# Interface edits in a minibinder for a peptidyl-prolyl cis-trans isomerase

The target is a peptidyl-prolyl cis-trans isomerase, an enzyme that speeds rotation about the peptide bond preceding proline. Its site combines a hydrophobic pocket with charged side chains and surrounding loops.

Target sequence: MTTHTAVATVQTNHGDIVINLFGDHAPKTVKNFVDLAEKGFYDGVIFHRIIQQFMLQGGDPTGTGTGGPGYTFDDEIHPELVFNKPYLLAMANAGKRPDLTGRLAGTNGSQFFITTVQTPHLNGKHTIFGEVADEASRAVVDAIEAVPTGGMDRPVEDVVITGVTITQA

Starting binder, 74 residues: MSAEELRRSIRRFDEMLRELRRRRAEADALFRAAQAAGDPEEAARHHGRARSYAILIELDESQREYNRRQLRAQ

Structure prediction before any mutation:
Amino acid sequence: MTTHTAVATVQTNHGDIVINLFGDHAPKTVKNFVDLAEKGFYDGVIFHRIIQQFMLQGGDPTGTGTGGPGYTFDDEIHPELVFNKPYLLAMANAGKRPDLTGRLAGTNGSQFFITTVQTPHLNGKHTIFGEVADEASRAVVDAIEAVPTGGMDRPVEDVVITGVTITQA
Amino acid sequence: MSAEELRRSIRRFDEMLRELRRRRAEADALFRAAQAAGDPEEAARHHGRARSYAILIELDESQREYNRRQLRAQ
């Protein structure tokens, strides 16, 4: 049982997703997510890409895949957190890239994904910072996974985060 | 997944990755053109587009390679 430090309730037009956040395992990543959530950064943001038997991806404030919070930060890969079960919350990124000094730096910003299958090939590549907390929330994730999608795996009708509330564990 | 399901999934990722790479290349080109024109707002916009496509490409390449490994193991 992985210890969590906070709980996010991600409210959507398909229902609420309650997510346990692993602030001891990924402290910078959890702080980033909590800070963005509490200032309303995710309000009105969509899940812009949904791939059945893989994951739901969101957290781009433009809803196009082109946005982020205006900064990036490094991965927090914890050896105890691996993609060995579905319904994990993890950061999307573009891999490590050279920064202005030539150092390979992470590309995490605001975009995240919730897995719907085991994805062990992502181990070591994406910060896992939470998991869906209960059966009701997993059912909401499954319902969102099942929506019709069009080009670029975008839902035909937007799946919208209407708010995110944070409670400390 | 069955072999047939894996082949279908790999084909879908192949198609998606071709389109994503094309869009990223276009965004990269527009970024460079905006830089040359001295238009930093336009350059920043296209740089952001290129980064977003790179994020999608990374996930899709990883899943496609995983599915290819599963298919070869059958």

All statements about binding here, structures and outcomes alike, come from computation rather than measurement.

The binder meets the site with two helices. Helix 1 lies against target I51, M152 and D153. Helix 2 runs from target G65 and T66 to P120 and H121, passing R49 and the pocket formed by F54, F113, L122 and H126. Each trial edits the reference, the best design so far, and is compared with it.

## 1. L56→D

L56→D is predicted to stabilize the complex by a large margin. The leucine on helix 2 only rests against target R49. Aspartate keeps that contact, forms a salt bridge with R49 and hydrogen-bonds to target Q57, while binder E19 gains contact with target M152. The likely explanation is that a carboxylate satisfies charged and polar groups that leucine can only cover. This variant becomes the reference.

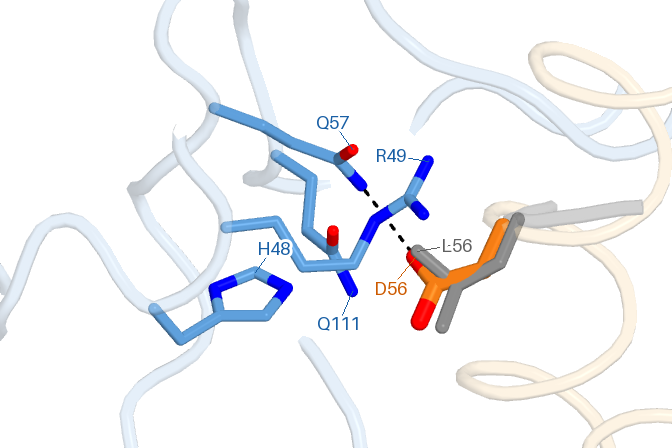
L56→D beside target R49 and Q57, with the old side chain in gray, the new one in orange and target residues in blue. Only one of the repeated predictions is pictured each time, with dashes for its possible hydrogen bonds; some don't hold up in repeat predictions, and the text doesn't count them.

## 2. M16→Q

With M16→Q, predicted binding is about the same. Methionine on helix 1 lies against target M152 and D153, whereas glutamine touches M152 and hydrogen-bonds to D153. Binder D60 also comes close to the like-charged D153, which may offset the new bond. The reference keeps M16.

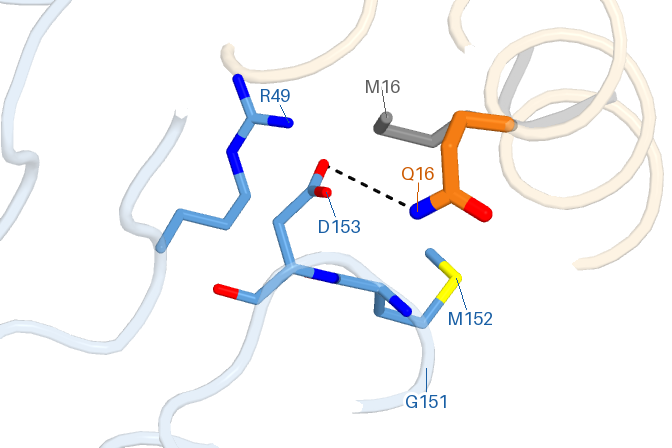
M16→Q with target R49, M152 and D153.

## 3. E58→N

The calculation favors E58→N. Glutamate on helix 2 sits against target N93 and A94. Asparagine retains the A94 contact and hydrogen-bonds to both the backbone and the side chain of N93. A neutral residue appears to suit this loop better than a carboxylate, which is costly to shield from water without a partner. The edit is carried forward.

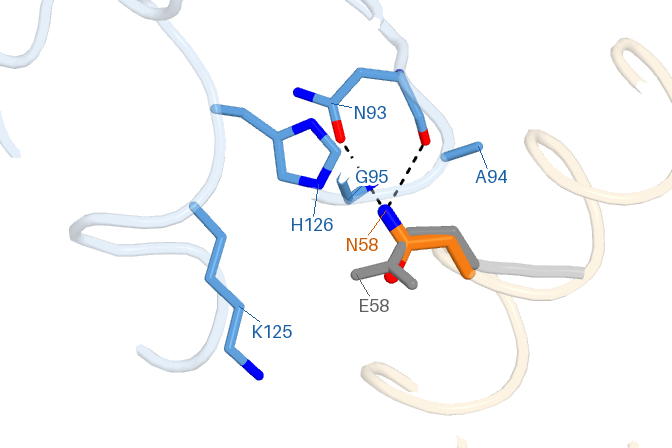
E58→N with target N93, A94 and H126.

## 4. R24→L

The modelled interface improves with R24→L. Arginine on helix 1 places a positive charge near target R97, which leucine only grazes. Elsewhere, binder F31 meets target L100, and binder H47 contacts target D99 and hydrogen-bonds to the P98 backbone, although binder N58 loses its bond to the N93 side chain. Relieving the repulsion plausibly lets the binder settle against this stretch of the target. L24 joins the reference.

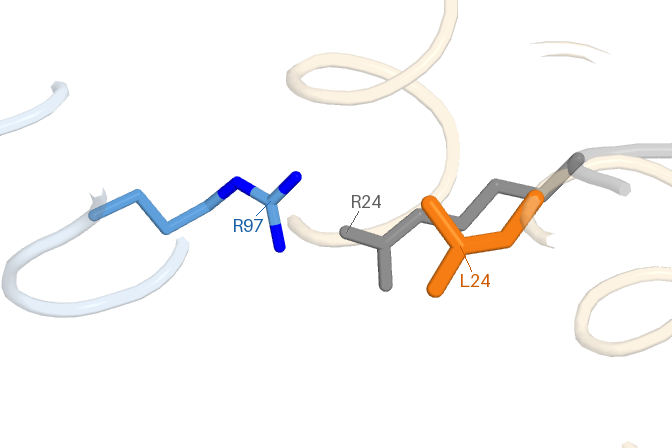
R24→L with target R97.

## 5. R49→H

R49→H, on the binder's helix 2, is neutral in the calculation. Arginine and histidine both lean on target T66, suggesting that this contact needs neither the length nor the full charge of arginine. The reference is unchanged.

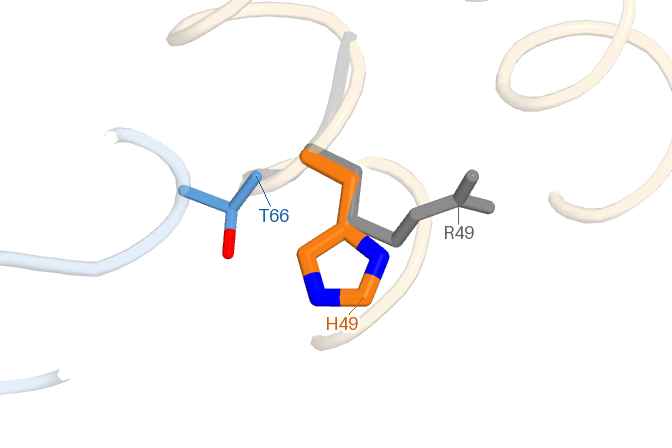
Binder edit R49→H with target T66.

## 6. L59→P

L59→P is predicted to destabilize the complex. Leucine reaches from helix 2 to target F54, F113 and H126, while proline reaches only F54. Binder R23 also loses target M152, though binder N58 regains its bond to the N93 side chain. Proline probably underfills the pocket and, lacking a backbone amide hydrogen, may disturb the helix. L59 stays.

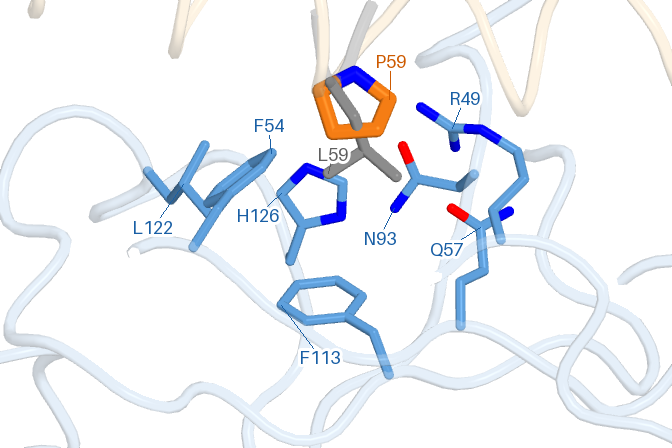
L59→P with target F54, F113, L122 and H126.

## 7. N58→M

The modelled interface holds level with N58→M. Methionine gives up the hydrogen bond to the target N93 backbone and lies against N93, A94 and H126. Added packing may compensate for the bond. Since both neutral residues perform alike, the gain in trial 3 may also owe more to removing glutamate's charge than to hydrogen bonding. The reference retains N58.

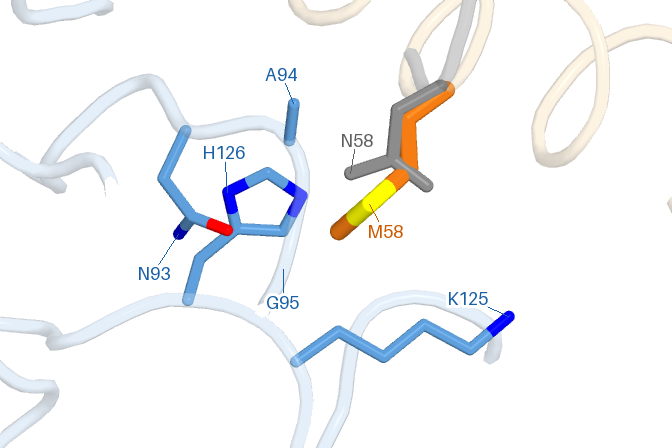
N58→M with target N93, A94 and H126.

## 8. S52→D

S52→D makes little difference to predicted binding. Serine on helix 2 hydrogen-bonds to the backbone of target G65 and touches T66. Aspartate touches both residues and bonds to the G67 backbone instead. This glycine-rich loop seems to offer alternative partners of similar value. The edit is not retained.

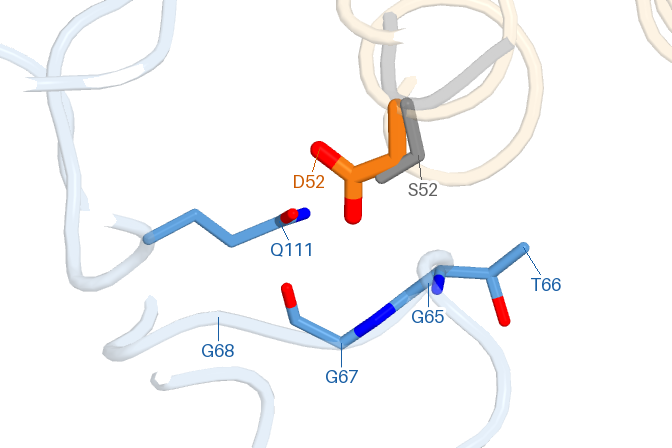
S52→D with target G65, T66 and G67.

## 9. F31→P

The F31→P variant is a poorer predicted binder. Phenylalanine on helix 1 rests on target L100, whereas proline has no lasting contact with the target. Binder H47 also loses its hold on target P98, D99 and L100. New contacts form, from binder R45, S52 and I55 to target G65, D60 and Q111 respectively, but do not make up the difference. Loss of the ring, strain in the helix or both may shift the binder. The reference keeps F31.

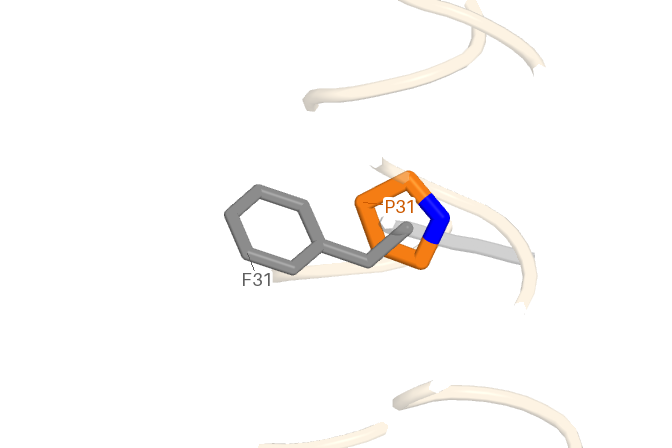
F31→P, with the old binder laid onto the new pose and no target residue near enough to be drawn.

## 10. Y66→Q

The calculation has no clear preference for or against Y66→Q. Tyrosine, late in helix 2, covers target P120 and H121, and glutamine touches H121 alone. The P120 contact therefore appears to contribute little. The reference stands.

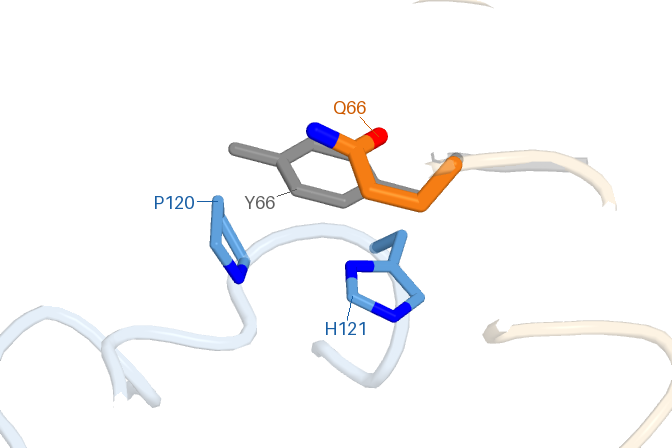
Y66→Q with target P120 and H121.

## 11. R69→N

R69→N leaves the predicted stability of the complex about where it was. Neither side chain makes a persistent target contact from this position near the end of helix 2, which is consistent with the lack of effect. R69 remains.

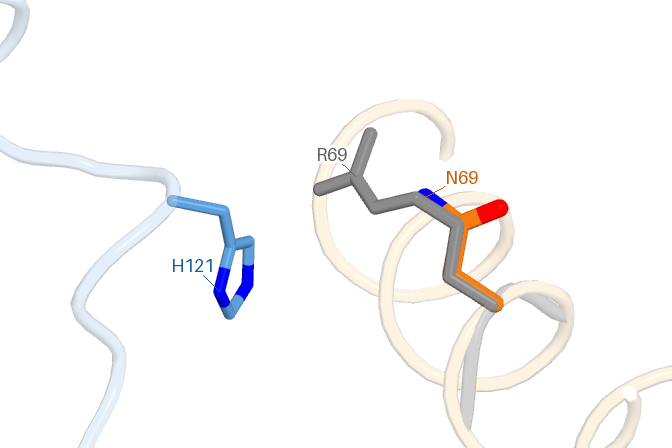
R69→N with target H121.

## 12. S52→N

S52→N yields a comparable predicted binder. Serine's bond to the target G65 backbone and its contact with T66 give way to packing against G65 and a hydrogen bond to target Q111. As with aspartate, a small polar side chain seems to find an equivalent arrangement. The reference keeps serine.

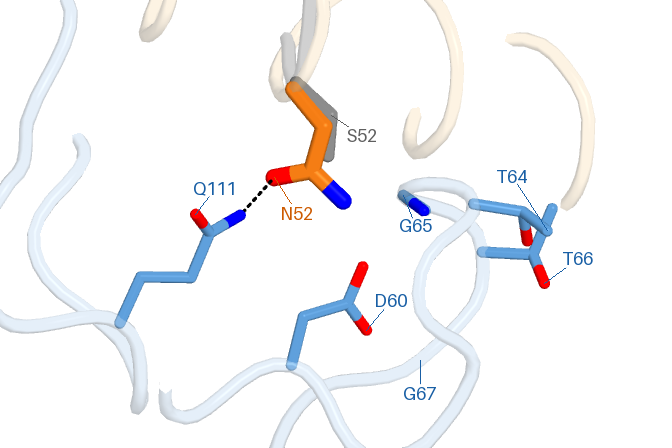
S52→N with target G65, T66 and Q111.

## 13. S62→D

S62→D is predicted neither to boost nor to diminish binding appreciably. Serine on helix 2 only brushes target H121, L122 and K125. Aspartate forms a salt bridge with K125, while binder R23 loses contact with target M152. The changes may cancel, or competition from water may leave the new ion pair with little net value. The edit is set aside.

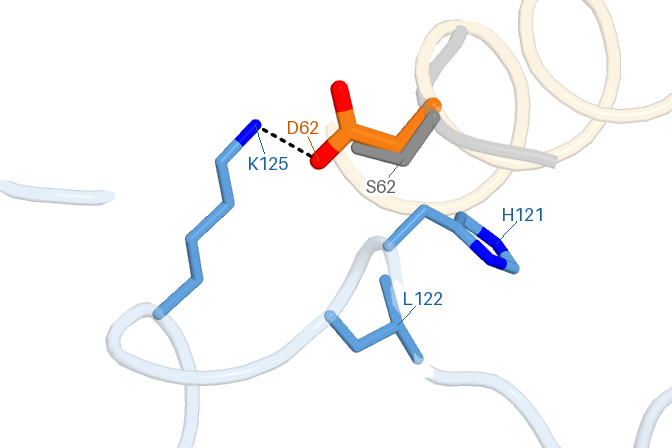
S62→D with target H121, L122 and K125.

## 14. M16→T

After M16→T, the modelled interface is about as good as before. Methionine contacts target D153 in the current reference, and threonine contacts M152 instead. Binder S52 gains a bond to the target T66 backbone, but binder D60 approaches the like-charged D153 and binder R23 leaves M152. These shifts appear to balance, and M16 is retained.

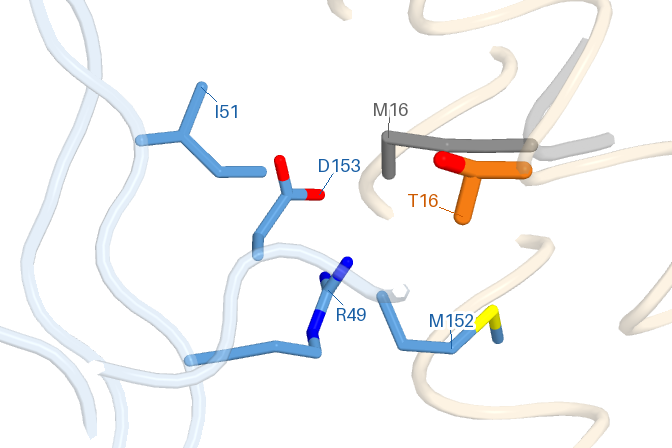
M16→T with target I51, M152 and D153.

## 15. Y66→E

Predicted binding is essentially unchanged by Y66→E. Like glutamine, glutamate keeps tyrosine's contact with target H121 and drops the one with P120. The position thus seems to tolerate a negative charge as well as loss of the ring. The reference does not change.

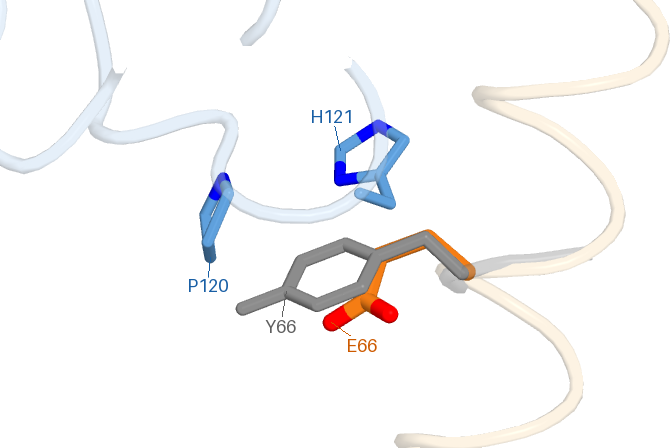
Y66→E with target P120 and H121.

## 16. L59→F

L59→F is disfavored by the calculation. Phenylalanine keeps leucine's contacts with target F54, F113 and H126 and adds Q57 and A92, while binder M16 loses target D153. The contacts alone do not explain the decline. One possibility is that the rigid ring crowds a pocket better matched to leucine. L59 is kept.

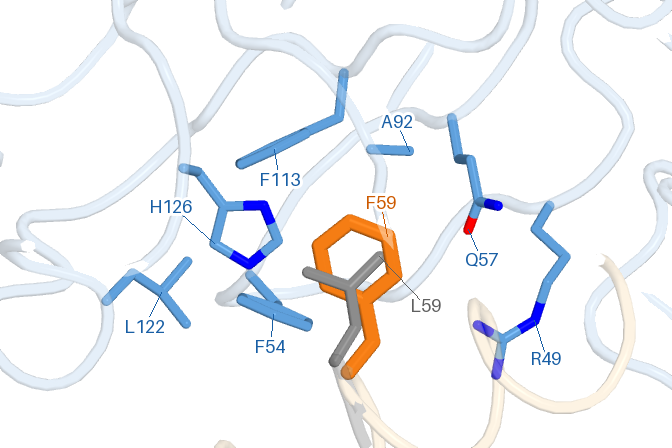
L59→F with target F54, Q57, A92, F113 and H126.

## The resulting design and the target's preferences

The best design of the series carries R24→L/L56→D/E58→N. It is a far better predicted binder than the start, and its interface is modelled with confidence.

Final sequence: MSAEELRRSIRRFDEMLRELRRRLAEADALFRAAQAAGDPEEAARHHGRARSYAIDINLDESQREYNRRQLRAQ

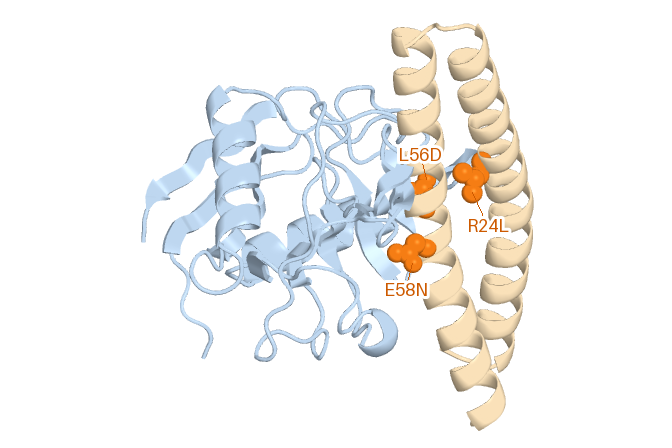
The whole final complex, with the target in pale blue, the binder in pale orange and the side chains that differ from the start as orange spheres.

The predictions favor a binder whose helix 2 combines polar complementarity with a well-fitted hydrophobic anchor. Aspartate at binder position 56 gives the largest gain, joining binder D60 in pairing with target R49 and also bonding to target Q57. Leucine is preferred at position 59, against target F54, F113 and H126. Position 58 does well with an uncharged side chain, asparagine or methionine, beside target N93 and A94. On helix 1, the calculation prefers leucine to arginine at position 24, near target R97, and phenylalanine to proline at position 31, against target L100.

Binder positions 16, 49, 52, 62, 66 and 69 tolerate the substitutions tried without predicted benefit, even where a new hydrogen bond or salt bridge forms. Binder R12, F13 and Q63 also contact the target, but their preferences are untested. The predictions argue against a positive charge facing target R97, a purely hydrophobic residue at position 56, glutamate at 58, a bulky ring at 59, and proline at helical positions 31 and 59.